# A nanobody against the ribosome assembly protein YhbY

The starting design is a nanobody modelled against a helical face of YhbY, an RNA-binding ribosome assembly protein from the FCB group of bacteria.

Target: MKLIAKQRQFLKGLGHSLKPVIQVGKDGLSESVLSSISKALDDHELIKINVLETADLDRKIAPQLLASAVNAEVVQTLGRKILLFRRNKKKPKIQLPDTPELKDTREK

Starting nanobody: QVQLQESGGGLVQAGGSLRLSCAAAGRTDSIIFMGWFRQAPGKEREFVGTMIWITGETYYADSVKGRFIISRDNAKNTVYLQMNSLKPEDTAVYYCAALAPIPDTSGIHYYWGQGTQVTVSS

Numbering is sequential along each chain, with no antibody scheme. The binder's CDR1 and CDR2 lie against target I61, L65 and A69, while CDR3 runs from target L29 and E31 to S38 and D42. All structures and binding effects here come from computation, and none is measured. Each variant is made from the running best and compared with it.

## Around target D42 and L65

What follows from changing S to L at position 106 in CDR3? The mutation is expected to hurt greatly. Binder S106 hydrogen-bonds to target D42 and, through its backbone, to S38. Leucine puts a bulky, oily group at this polar spot, which may be why the variant cannot be docked reliably.

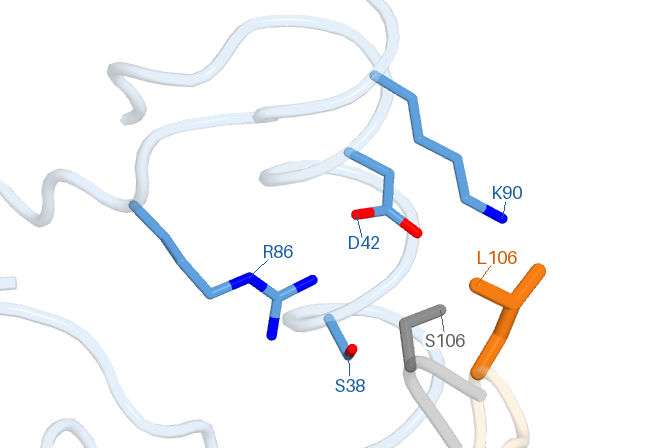
S106L laid onto the earlier pose near target S38, D42 and K90, with the old side chain gray, the new one orange and target residues blue. Only one of the repeated predictions is pictured each time, with dashes for its possible hydrogen bonds; the text follows the consensus of the predictions, so the two can differ.

How does F to L at position 33 fare together with Y to D at position 59? The pair is far inferior by the score, and its placement is uncertain. Binder F33 in CDR1 covers target L65 and A69, and Y59 in CDR2 covers I61 and L65. A charge may suit this nonpolar patch poorly, but the two effects cannot be separated.

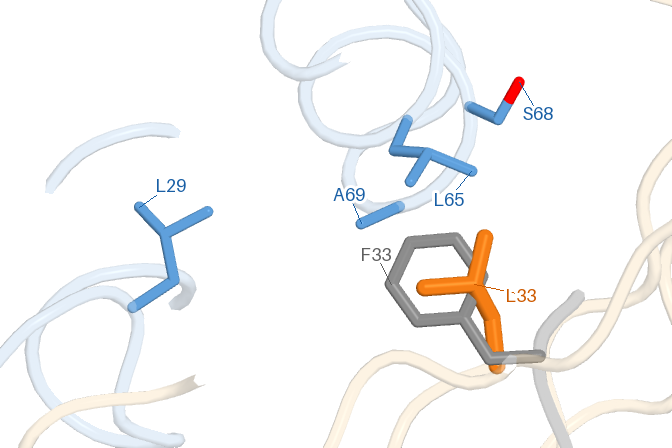
F33L with target L29, L65, S68 and A69.

What about F to P at position 33? This is predicted to be very harmful, with no dependable binding geometry. Proline probably covers less of target L65 and A69, and it also constrains the backbone.

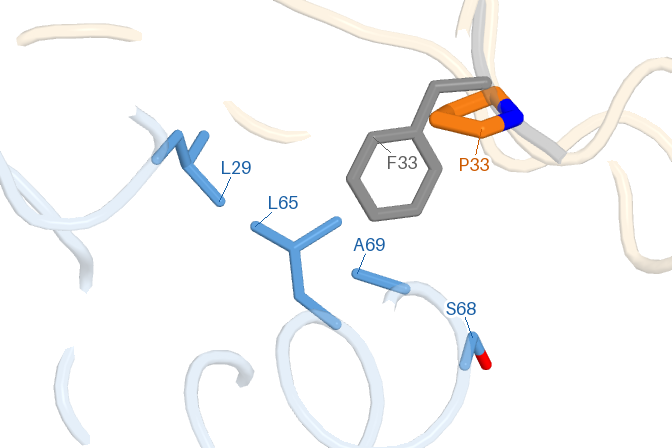
F33P laid onto the earlier pose near target L65, S68 and A69.

What does T to S at position 50 in CDR2 do? It is expected to reduce affinity sharply. Binder T50 only grazes target L65, yet without its methyl group the model finds no clear pose. So faint a contact does not explain the result.

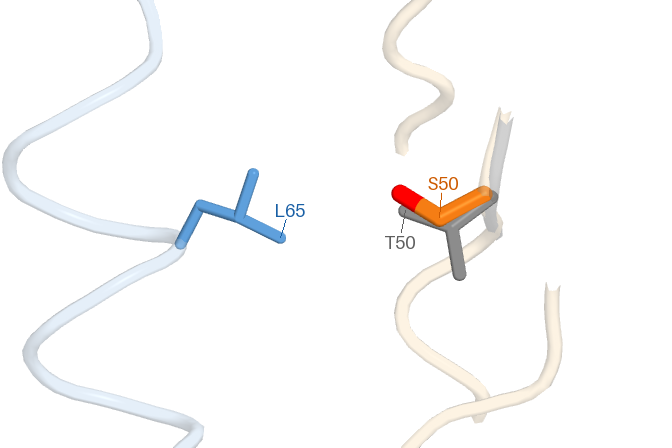
T50S laid onto the earlier pose beside target L65.

How do I to F at position 52 and Y to L at position 59 combine? They are expected to hurt badly, leaving the docking unresolved. Binder I52 in CDR2 brushes target L65 and S68, where a ring might be crowded, and leucine may not replace Y59 over I61 and L65. Either could be responsible.

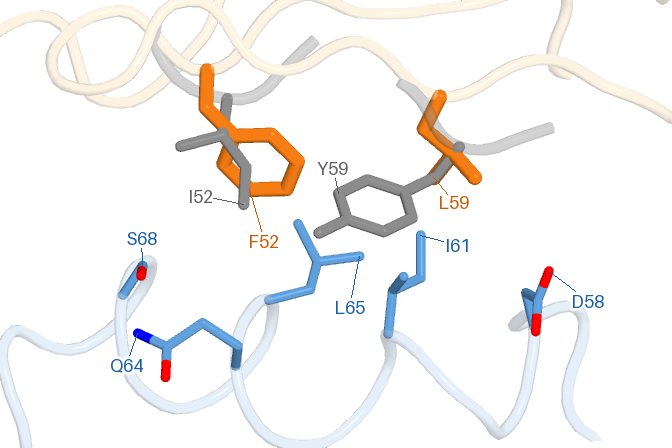
I52F and Y59L with target D58, I61, Q64, L65 and S68.

## CDR3 and CDR1 along the helices

What comes of I to Q at position 54 with G to I at position 107? The variant is superior by the score and becomes the running best. Position 54 in CDR2 makes no lasting contact before or after. In CDR3, I107 lightly meets target E31 and S35, where glycine made no steady contact. Binder D104 also gains a salt bridge to target K90, while I108 loses touch with V70. CDR3 may have settled differently, but neither mutation can be credited alone.

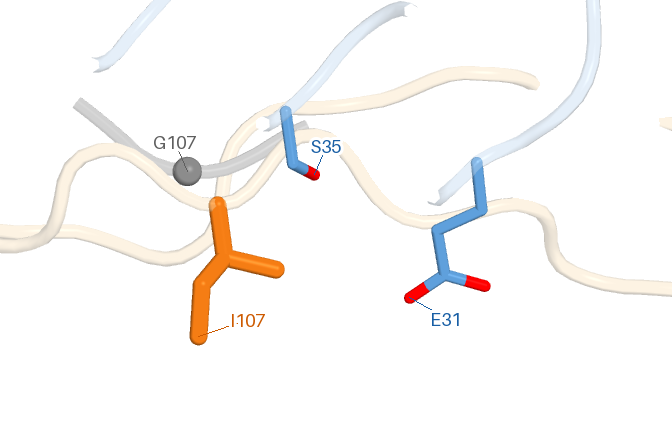
G107I with target E31 and S35.

What if F to L at position 33 accompanies S to T at position 106? The combination is predicted to be harmful. Binder L33 keeps target L65 but loses S68 and A69, which F33 reaches in the running best. T106 retains the backbone bond to target S38 and leans against S38, K39 and D42, but no longer hydrogen-bonds to D42. Either loss could matter.

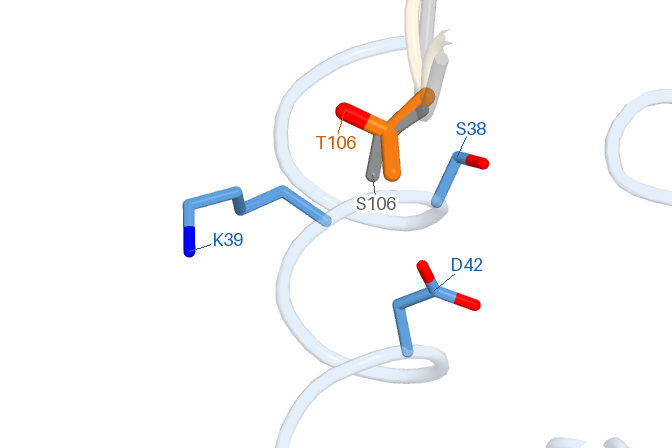
S106T with target S38, K39 and D42.

How does I to N at position 32 in CDR1 turn out? It is expected to enhance affinity and is carried forward. Binder I32 simply rests against target A69, whereas N32 keeps that contact and adds a hydrogen bond to the A69 backbone. Near a helix end, carbonyls often lack partners, so an amide plausibly suits this spot. Binder Y110 also gains a backbone hydrogen bond to target E31.

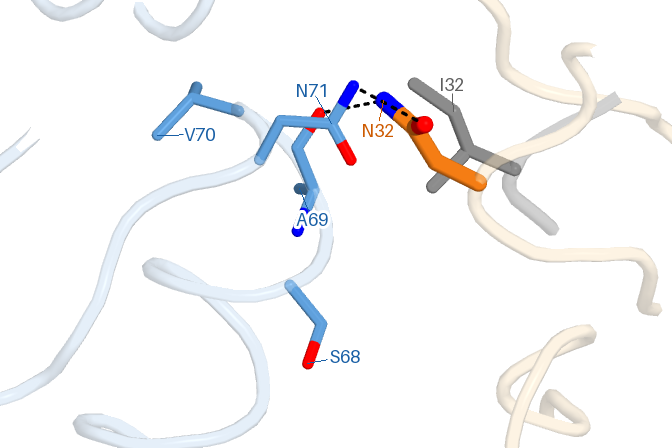
I32N with target S68, A69, V70 and N71.

## The target's two helical stretches

What happens with F to V at position 33? The variant is far inferior by the score and has no trustworthy pose. Valine is nonpolar, but its short, branched side chain may fail to span target L65 and A69 as phenylalanine does.

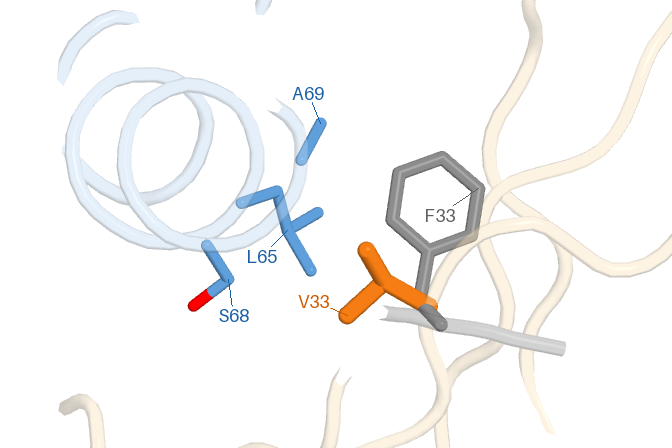
F33V with target L65, S68 and A69.

And I to M at position 52? This is predicted to be harmless but no real gain, so the running best stands. Binder I52 now rests on target S68, and flexible methionine reaches Q64 and L65 as well. Wider contact does not necessarily improve a design.

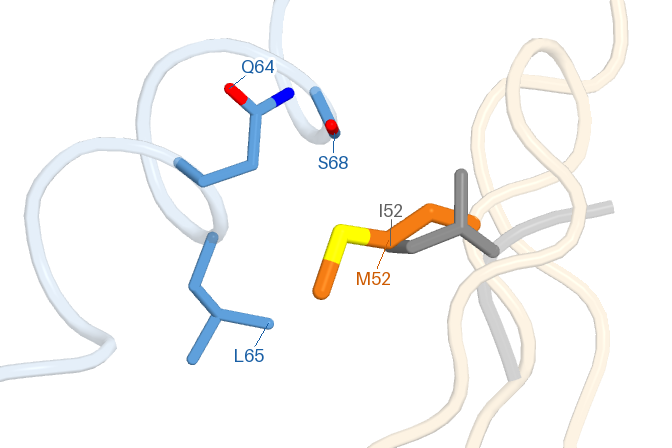
I52M with target Q64, L65 and S68.

What does S to K at position 106 bring? A large drop in affinity is expected, and the docking becomes uncertain. Lysine could in principle pair with target D42, but binder S106 also lies against the positively charged K39. Given the leucine result, size may matter more than charge.

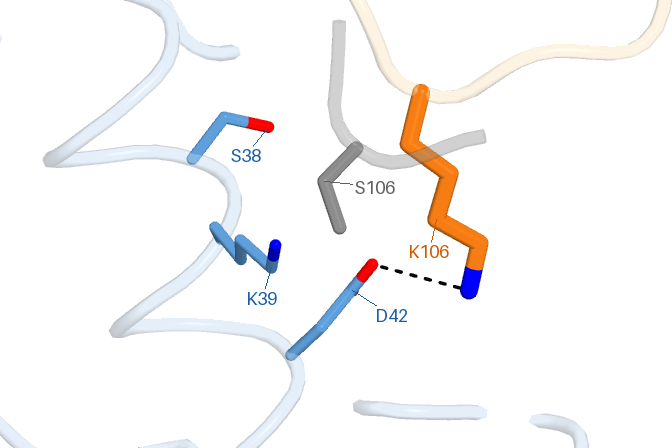
S106K with target S38, K39 and D42.

How does I to Y at position 52 compare? It is predicted to be strongly harmful, with no settled pose. The space beside target S68 seems to accept isoleucine or pliable methionine but not a rigid ring, consistent with the earlier variant containing F52.

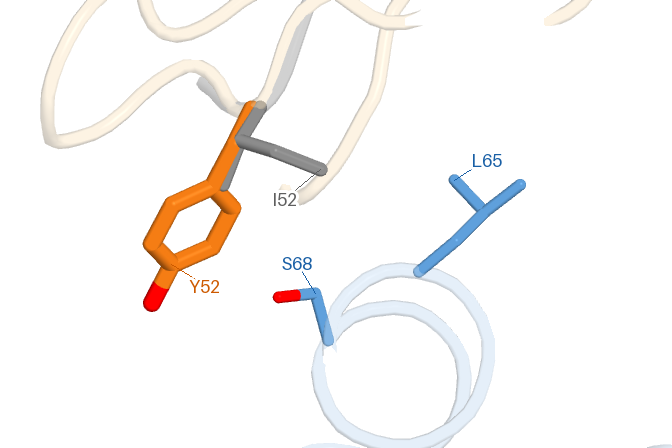
I52Y laid onto the earlier pose near target L65 and S68.

What is the effect of Y to R at position 59? The mutation is expected to hurt severely, and the binder cannot be placed with confidence. Arginine trades the aromatic face lying on target I61 and L65 for a flexible, charged chain, probably a poor cover for them.

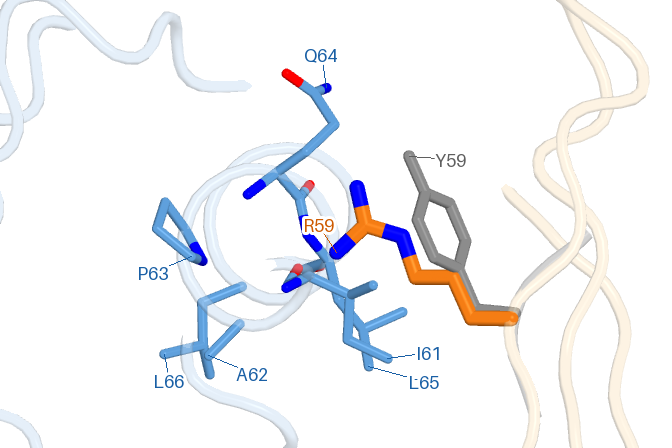
Y59R laid onto the earlier pose beside target I61 through L66.

## The nonpolar patch and its rim

What results from F to I at position 33 with L to V at position 99? The pair is far inferior by the score. Binder I33 touches target S68 and A69 but gives up L65, while V99 in CDR3 keeps leucine's contacts with L34 and A69. Binder N32 moves its hydrogen bond to the target S68 backbone, T50 meets L65, and I52 meets Q64. Binder D104 loses its salt bridge to target K90, and S106 leaves K39. The whole interface appears to shift, and neither mutation can be singled out.

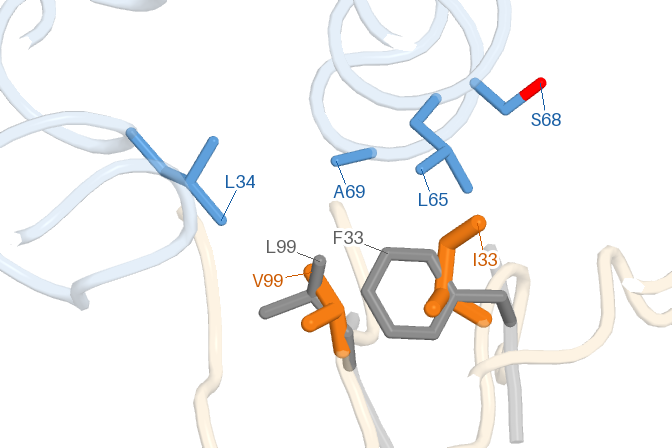
F33I and L99V with target L34, L65, S68 and A69.

What about Y to T at position 59? It is expected to reduce affinity greatly, again without a reliable pose. Threonine keeps a hydroxyl but is much shorter. Every replacement tried here lacks the ring, suggesting that its broad face against target I61 and L65 is what counts.

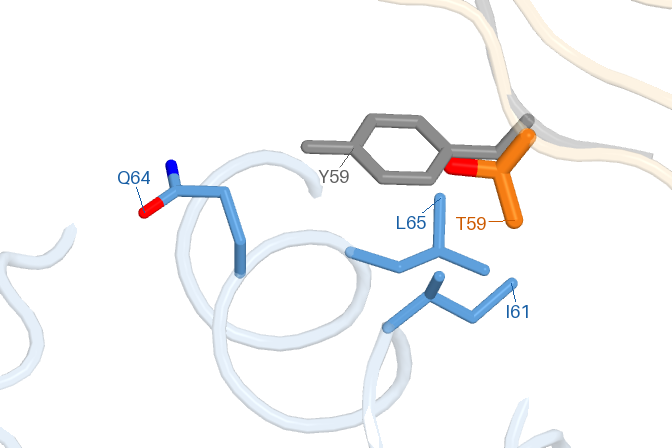
Y59T laid onto the earlier pose near target I61, Q64 and L65.

How does I to L at position 108 in CDR3 fare? The change is predicted to be very harmful and leaves the pose in doubt. In the running best, binder I108 nestles among target L34, S38 and V70, with its backbone hydrogen-bonded to S35. Leucine is the same size but branches farther out, so shape is the likely issue.

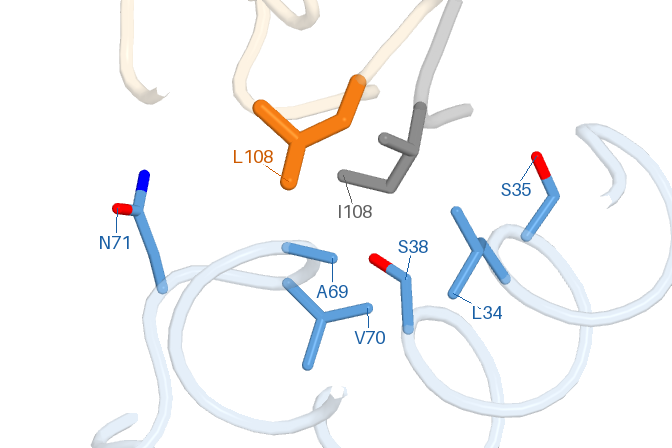
I108L laid onto the earlier pose near target L34, S35, S38 and V70.

What does F to L at position 33 do alone? It is expected to help, and the variant becomes the running best. Binder L33 touches target L65 and A69 just as F33 does, so the contacts alone do not explain the gain. Leucine may fit more snugly, while reaching farther than proline or valine and branching differently from isoleucine. Its earlier poor showings may reflect the accompanying mutations or the absence of N32.

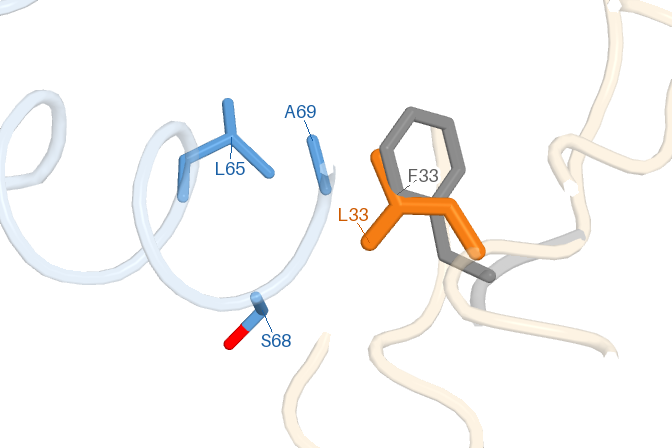
F33L with target L65, S68 and A69.

What comes of Y to R at position 110 in CDR3? It is predicted to be roughly neutral and is not kept. Like tyrosine, binder R110 hydrogen-bonds to the target L29 backbone and, through its own backbone, to E31. It also lies against E31, and binder S106 gains packing against target S38. Binder L99 loses target A69, however, and H109 loses packing against E31, so the changes may cancel.

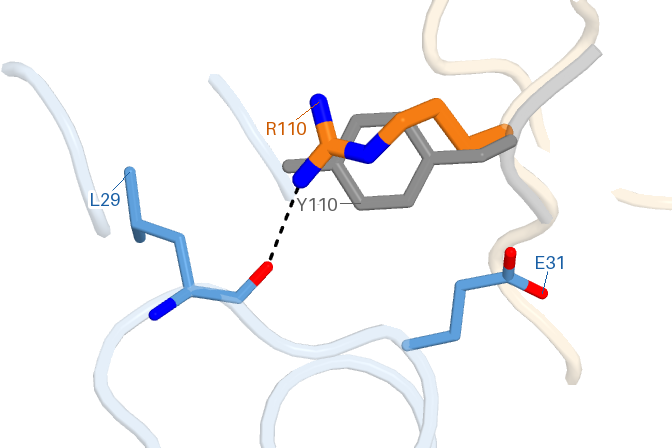
Y110R with target L29 and E31.

## The assembled interface

The overall best carries I to N at position 32, F to L at position 33, I to Q at position 54 and G to I at position 107. It is far superior to the start by the score, and its interface is predicted with confidence.

Final nanobody: QVQLQESGGGLVQAGGSLRLSCAAAGRTDSINLMGWFRQAPGKEREFVGTMIWQTGETYYADSVKGRFIISRDNAKNTVYLQMNSLKPEDTAVYYCAALAPIPDTSIIHYYWGQGTQVTVSS

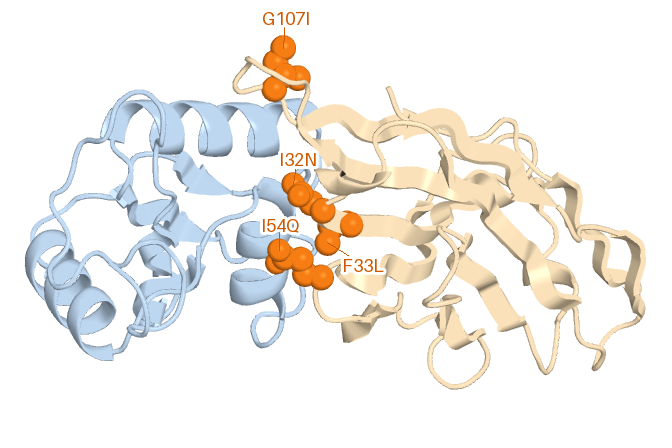
The final complex, with the target pale blue, the binder pale orange and the side chains that differ from the start as orange spheres.

The predictions favor closely fitted nonpolar side chains over the target's helices: leucine at binder position 33 against L65 and A69, tyrosine at 59 against I61, and isoleucine at 108 among L34, S38 and V70. Binder L99 adds cover over target L34 and A69. Position 52 accepts isoleucine or methionine beside target S68, and T50 is best retained.

Around this patch, they favor well-placed polar groups: binder N32 for the target A69 backbone, a small S106 for S38 and D42, D104 for K90, H109 for E31, and tyrosine or arginine at 110 for the L29 backbone. Q54 and I107 are supported only as a pair.

The predictions argue against bulk at binder position 106, a ring at 52, loss of the ring at 59, and proline or valine at 33. Even a swap as mild as isoleucine to leucine at 108 is expected to cost much affinity.